The target was 2-C-methyl-D-erythritol 2,4-cyclodiphosphate synthase from Mycoplasmatota, an enzyme of isoprenoid precursor biosynthesis.

Target sequence: MIRIGHSTDIHRLEEGNKLIIGGVRVPHYKGSVGHSDGDCLLHTVCESLIGALSLGDLGKLFPDTSEEFKGIDSSLLVRKVMIEVKRRGYRIVNIDSTVFLQTPKLANYIEEMRRNIALLLDIDIEFVSVKATTSERVGMVGREEAIQTESVVLVTND

The starting minibinder, 83 residues long: MKLLFYKTYKFKGTREEVIKKAEKKIEELLKKYKISEKDKIKDYPSPNGPGPEYINEDGIYLISVLYKIKENEYEVKFAVFKA

This is the structural model for those sequences.
Amino acid sequence: MIRIGHSTDIHRLEEGNKLIIGGVRVPHYKGSVGHSDGDCLLHTVCESLIGALSLGDLGKLFPDTSEEFKGIDSSLLVRKVMIEVKRRGYRIVNIDSTVFLQTPKLANYIEEMRRNIALLLDIDIEFVSVKATTSERVGMVGREEAIQTESVVLVTND
Amino acid sequence: MKLLFYKTYKFKGTREEVIKKAEKKIEELLKKYKISEKDKIKDYPSPNGPGPEYINEDGIYLISVLYKIKENEYEVKFAVFKA
Repeated sequence: MIRIGHSTDIHRLEEGNKLIIGGVRVPHYKGSVGHSDGDCLLHTVCESLIGALSLGDLGKLFPDTSEEFKGIDSSLLVRKVMIEVKRRGYRIVNIDSTVFLQTPKLANYIEEMRRNIALLLDIDIEFVSVKATTSERVGMVGREEAIQTESVVLVTND
Repeated sequence: MKLLFYKTYKFKGTREEVIKKAEKKIEELLKKYKISEKDKIKDYPSPNGPGPEYINEDGIYLISVLYKIKENEYEVKFAVFKA
């Protein structure tokens, strides 16, 4: 059986926050706002897997309202979901992700993001695609107010 | 799903030295949450990424990730979840 999962997510950018994308700390004066470490890309990686298994979304699976656990590393959430993927007899075939960010340029960080995601998903890096694009200075991404990401994953139990 | 424990540790040393320090913390967590070594489902695969993972029969998960920050400096992060 083959299953597909998809997710899109948007995080506000604010000065003084860290910009972490695909497990990579990207130097920039703005960073993501959120309840976890703000890694918008890993959030959609995680949610796409949750979707592929029909488990709802991150909020339903991890209803974390405790301030003492604020800032939890998104990679730990991905690994928790990967345990569920494997327990159900599934493996990752490939994943394709897009990062919508006006600035800074991400080209020099893409390979490390792909490597981090590949390690988290227990697959070869050749099955991980990460693309970066701008919004041509249009909208919230173009005004540098937000980062948006999108992920699509294919899983199989053959 | 409930988060029972989350902490980040910074360890200095080689990867092998850091793994030994992380294993001591894992032993503490296994004892605290009544998880045994037989419940292990994954071990260390690489310098960055997943560490050991455990699931006991009560649905308690221990999950870890290890990051190399720079030469001889690592962050190791642990979480314990109840299903």

The site centred on a target helix that mixes hydrophobic residues (L76, L77, I83) with charged ones (R79, K80, E84, R87). Around it lay the target's F62, F69, I72 and D73 in loops, and L119 and L120 on another helix. The binder met this surface with its strands and adjoining loops.

Nothing was tested at the bench, so all structures and binding outcomes are computed predictions. Each round made one substitution in the running best binder, initially the starting design.

## Round 1: I63→R

I63→R, in strand 3, came out behind in the prediction. The isoleucine had rested against the target's K80 and I83, and the arginine variant could not be placed reliably. A long, positive side chain probably fitted poorly beside the target's own positive R79 and K80.

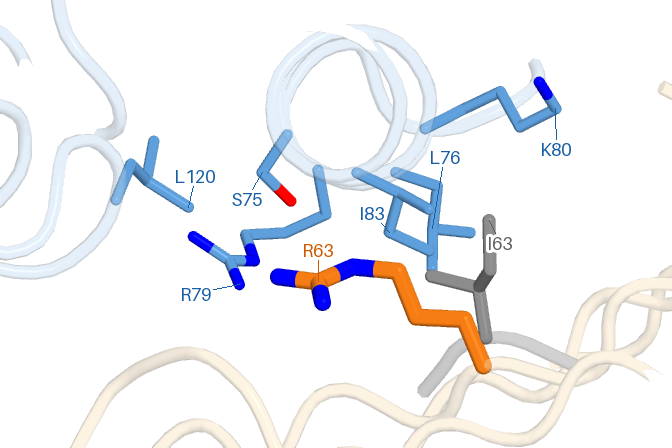
I63→R laid onto the earlier design's pose, with the old side chain gray, the new one orange and target residues, including R79, K80 and I83, blue. The close-ups each come from a single predicted structure, whose polar contacts are dashed; the text counts only contacts that most of the models share.

## Round 2: V65→F

Further along strand 3, V65→F gave a poorer predicted binder. Valine had sat against the target's S75 and L76, whereas phenylalanine left the binding arrangement uncertain. The ring may have been too large for the space between strand and helix.

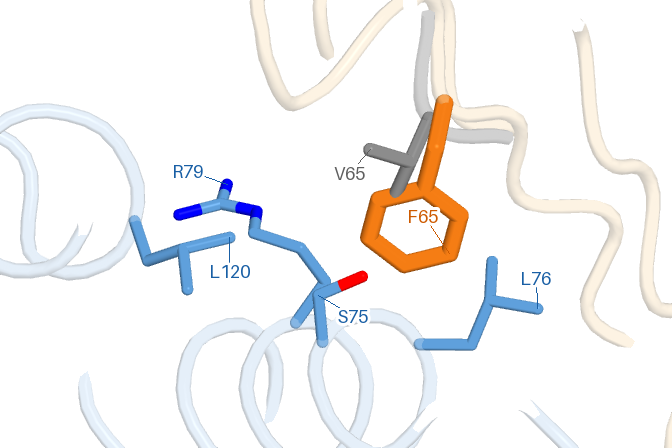
V65→F overlaid on the earlier pose, with target S75, L76, R79 and L120.

## Round 3: I55→N

With I55→N in strand 2, predicted binding was weaker. The isoleucine had only grazed the target's R87, yet the variant had no dependable placement. So light a contact hardly explains the result, though asparagine's lower preference for strands could have mattered.

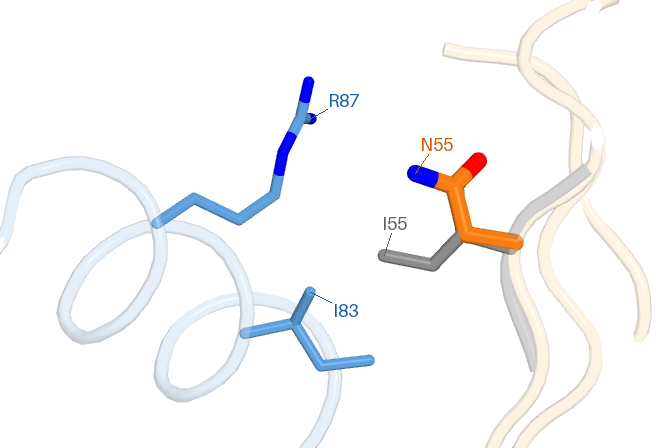
I55→N overlaid on the earlier pose, with target I83 and R87.

## Round 4: N48→I

The loop substitution N48→I came out about level in the prediction and was not kept. Both side chains merely brushed the target's L119, suggesting that this position was too peripheral to profit from extra hydrophobic surface.

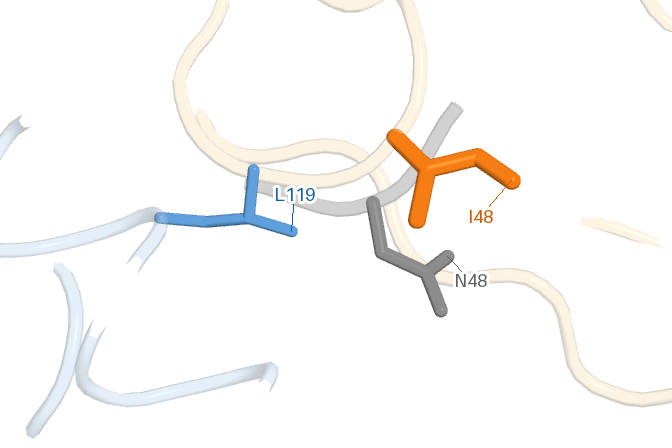
N48→I beside target L119.

## Round 5: A79→E

A79→E, in strand 4, was expected to make a weaker binder. Alanine had made marginal contact with the target's L76, and no convincing complex emerged with glutamate. A likely cost was taking water away from a carboxylate next to a leucine, which offers it no polar partner.

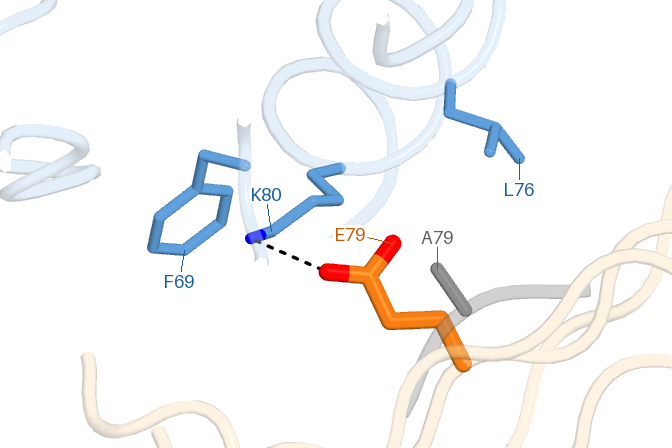
A79→E with target F69, L76 and K80.

## Round 6: K77→N

K77→N, also in strand 4, left predicted binding about the same, so the lysine stayed. It had lain against the target's D73 and formed a salt bridge with it. Asparagine kept the contact and made a hydrogen bond instead, so a neutral polar partner for this aspartate appeared sufficient.

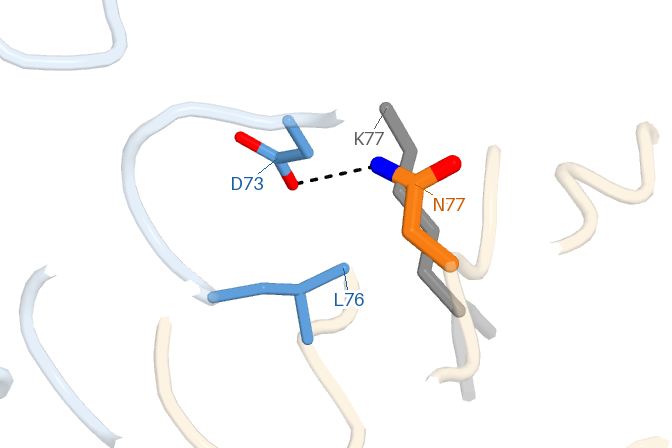
K77→N with target D73 and L76.

## Round 7: E53→L

The loop variant E53→L was a poorer predicted binder. Glutamate had formed a salt bridge with the target's R79 while touching its I83, and with leucine the binder's position became uncertain. Leucine might suit a neighbouring isoleucine, but it cannot pair with arginine's charge, which was probably the greater need.

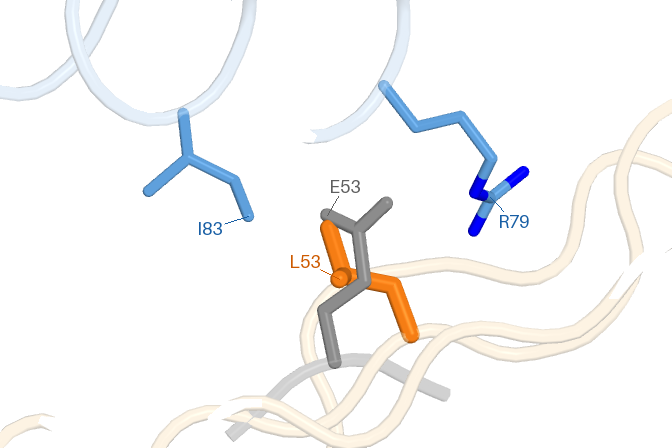
E53→L with target R79 and I83.

## Round 8: I63→W

I63→W finished roughly even with the running best in the prediction and was not carried forward. The binder shifted, and tryptophan lay against the target's D73, S75, L76 and R79 instead of K80 and I83.

Elsewhere, binder K42 gained a hydrogen bond to the backbone of target L119, binder P45 met that same leucine, and binder N48 hydrogen-bonded to target E112. Binder I41 lost target I83, while K42 stopped leaning on target R79 and left the like charge of target K86. The gains and losses apparently cancelled.

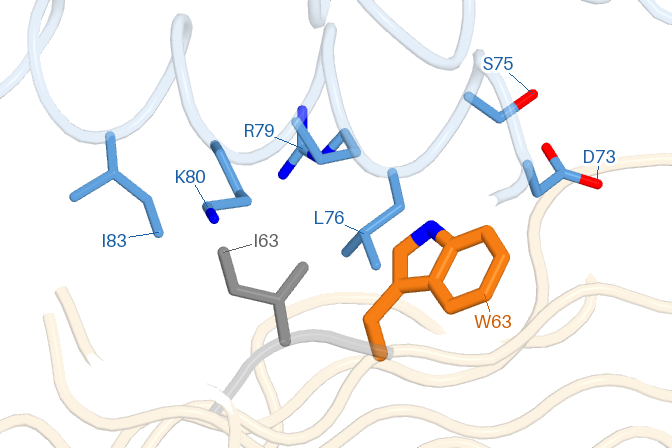
I63→W with target D73, S75, L76, R79, K80 and I83.

## Round 9: V65→Q

Predicted binding was weaker with V65→Q. Valine's fit against the target's S75 and L76 gave way to a complex that could not be modelled with confidence. Since both an aromatic and a polar replacement had fallen behind, this strand position seemed to prefer a compact hydrophobic residue.

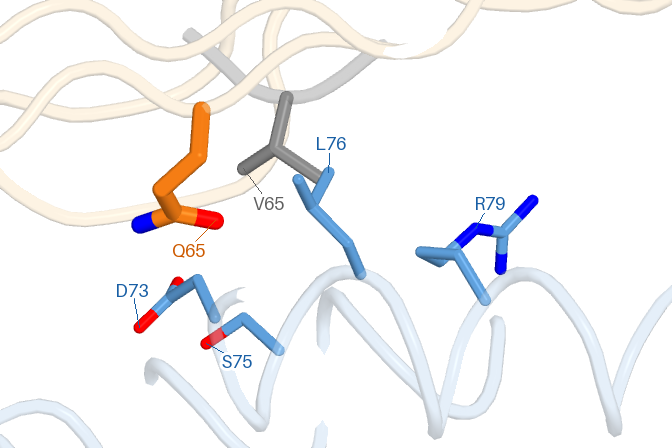
V65→Q with target D73, S75, L76 and R79.

## Round 10: E53→W

E53→W came out behind the running best in the prediction. As with leucine, no trustworthy placement was found once the glutamate that had contacted target R79 and I83 was gone. Hydrophobic residues of different sizes had fared alike, pointing to the lost salt bridge as the shared problem.

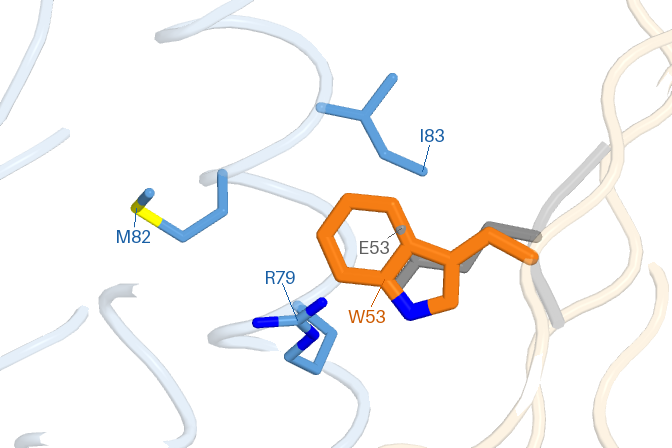
E53→W with target R79, M82 and I83.

## Round 11: I63→V

I63→V gave a better predicted binder and became the running best. Valine contacted the target's L76 and R79, where isoleucine had met K80 and I83. On strand 4, binder A79 now settled against target L76, and binder F81 reached target L77.

Trimming a single carbon may have let the sheet sit more snugly on the helix. Size was not a strict limit, since tryptophan had been tolerated, but that had come with a shifted pose and no net gain.

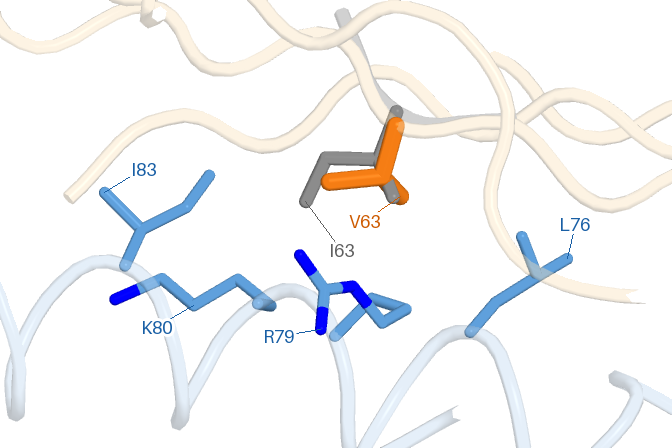
I63→V with target L76, R79, K80 and I83.

## Round 12: A83→D

At the binder's C-terminus, A83→D came out far ahead in the prediction and was kept alongside V63. Alanine had made no lasting contact with the target, whereas aspartate formed a salt bridge with target K80. It also lay near the negative charge of target E84, but the attraction apparently outweighed any repulsion.

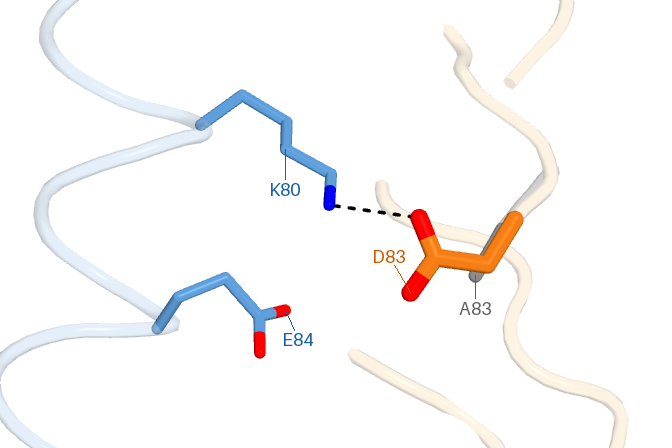
A83→D with target K80 and E84.

## Round 13: K77→L

K77→L was expected to be a far weaker binder than the running best. Leucine still touched the target's D73 and added contact with its L76, but the salt bridge was gone. Asparagine had been tolerated here, albeit in the starting design, so the likely trouble was covering the aspartate without offering either a charge or a hydrogen bond.

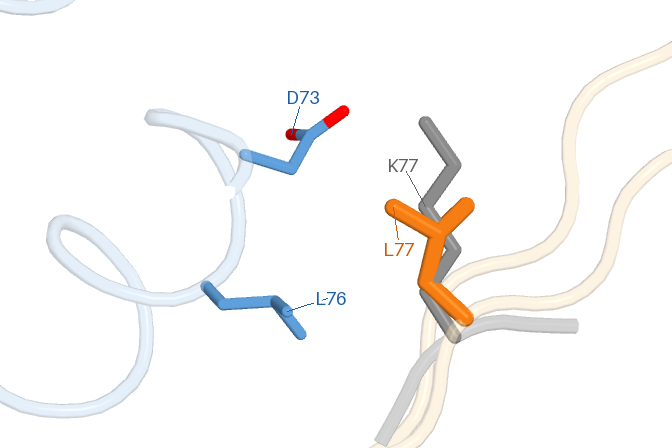
K77→L with target D73 and L76.

## Round 14: G59→D

With G59→D in strand 3, predicted binding was stronger, and the substitution joined V63 and D83 in the running best. Glycine had had no consistent target partner, while aspartate made a salt bridge with target R87. Binder E53 lost its contact with target I83, seemingly a small price for pairing another positive residue on the helix.

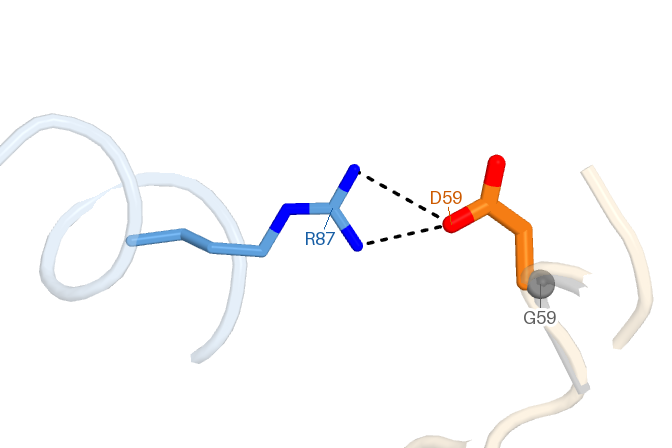
G59→D beside target R87.

## Round 15: L3→Q

L3→Q, in strand 1, produced a poorer predicted binder. Leucine had nestled against the target's F69 and I72. Glutamine kept F69 and hydrogen-bonded to the backbone of target E68, but lost I72.

Binder Y6 gained contact with target G71 and binder E53 regained target I83, while binder Y67 lost a hydrogen bond to target D73. The additions presumably did not repay the loss of that bond and of hydrophobic cover over the loop.

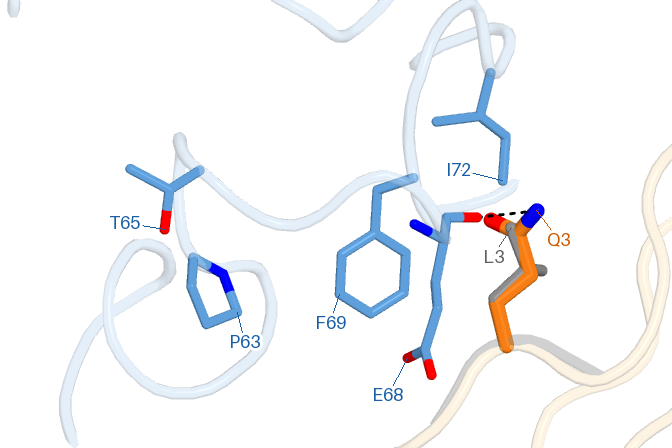
L3→Q with target residues including E68, F69 and I72.

## Round 16: F81→K

F81→K, in strand 4, fell far behind in the prediction. The ring had lain against the target's I72, L77 and K80, and the lysine variant had no well-defined bound position. The substitution probably both removed hydrophobic packing and put a positive charge close to target K80.

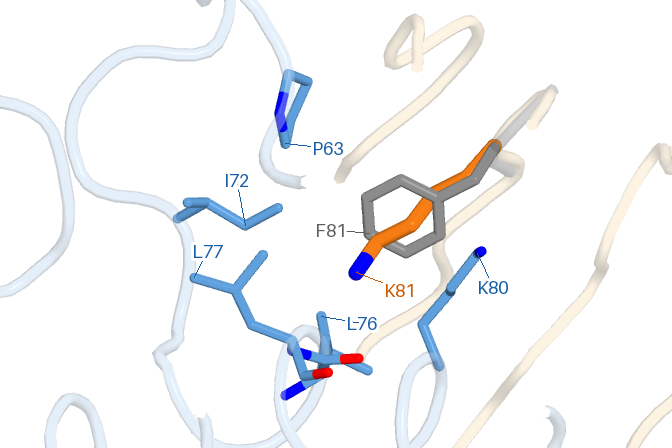
F81→K overlaid on the earlier pose, with target residues including I72, L77 and K80.

The overall best was the design from round 14, carrying I63→V + A83→D + G59→D. It was a far better predicted binder than the start, with a confidently modelled interface.

Final sequence: MKLLFYKTYKFKGTREEVIKKAEKKIEELLKKYKISEKDKIKDYPSPNGPGPEYINEDDIYLVSVLYKIKENEYEVKFAVFKD

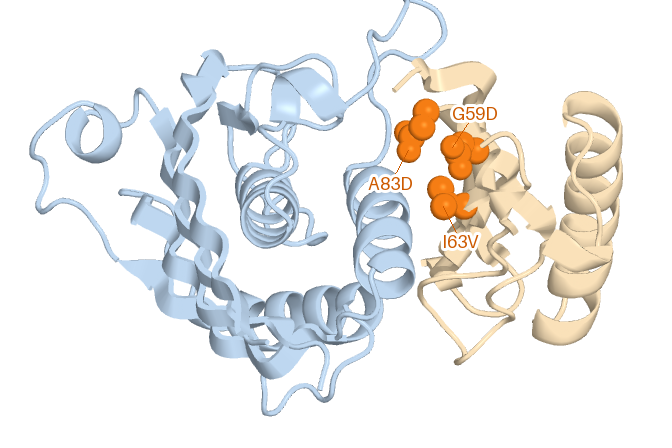
The whole final complex, with the target pale blue, the binder pale orange and the side chains changed by G59→D, I63→V and A83→D as orange spheres.

For this target, the predictions favored a close-fitting hydrophobic centre. Binder V63, V65 and A79 offered compact side chains to target L76, aromatic F81 covered target I72, L77 and K80, and L3 lay on the target's F69 and I72. Binder Y6, Y61 and Y67 added hydrogen bonds, though they were never varied.

Around that centre, the predictions favored acidic partners for the helix's positive residues: binder E53 for target R79, D59 for target R87 and, with the largest gain, D83 for target K80. Target D73 was best served by a polar residue at binder position 77, either lysine or asparagine.

The binder changes they disfavored were arginine at 63, glutamate at 79, lysine at 81, larger side chains at 65, hydrophobic replacements at 53 or 77, and polar amides in place of L3 or I55.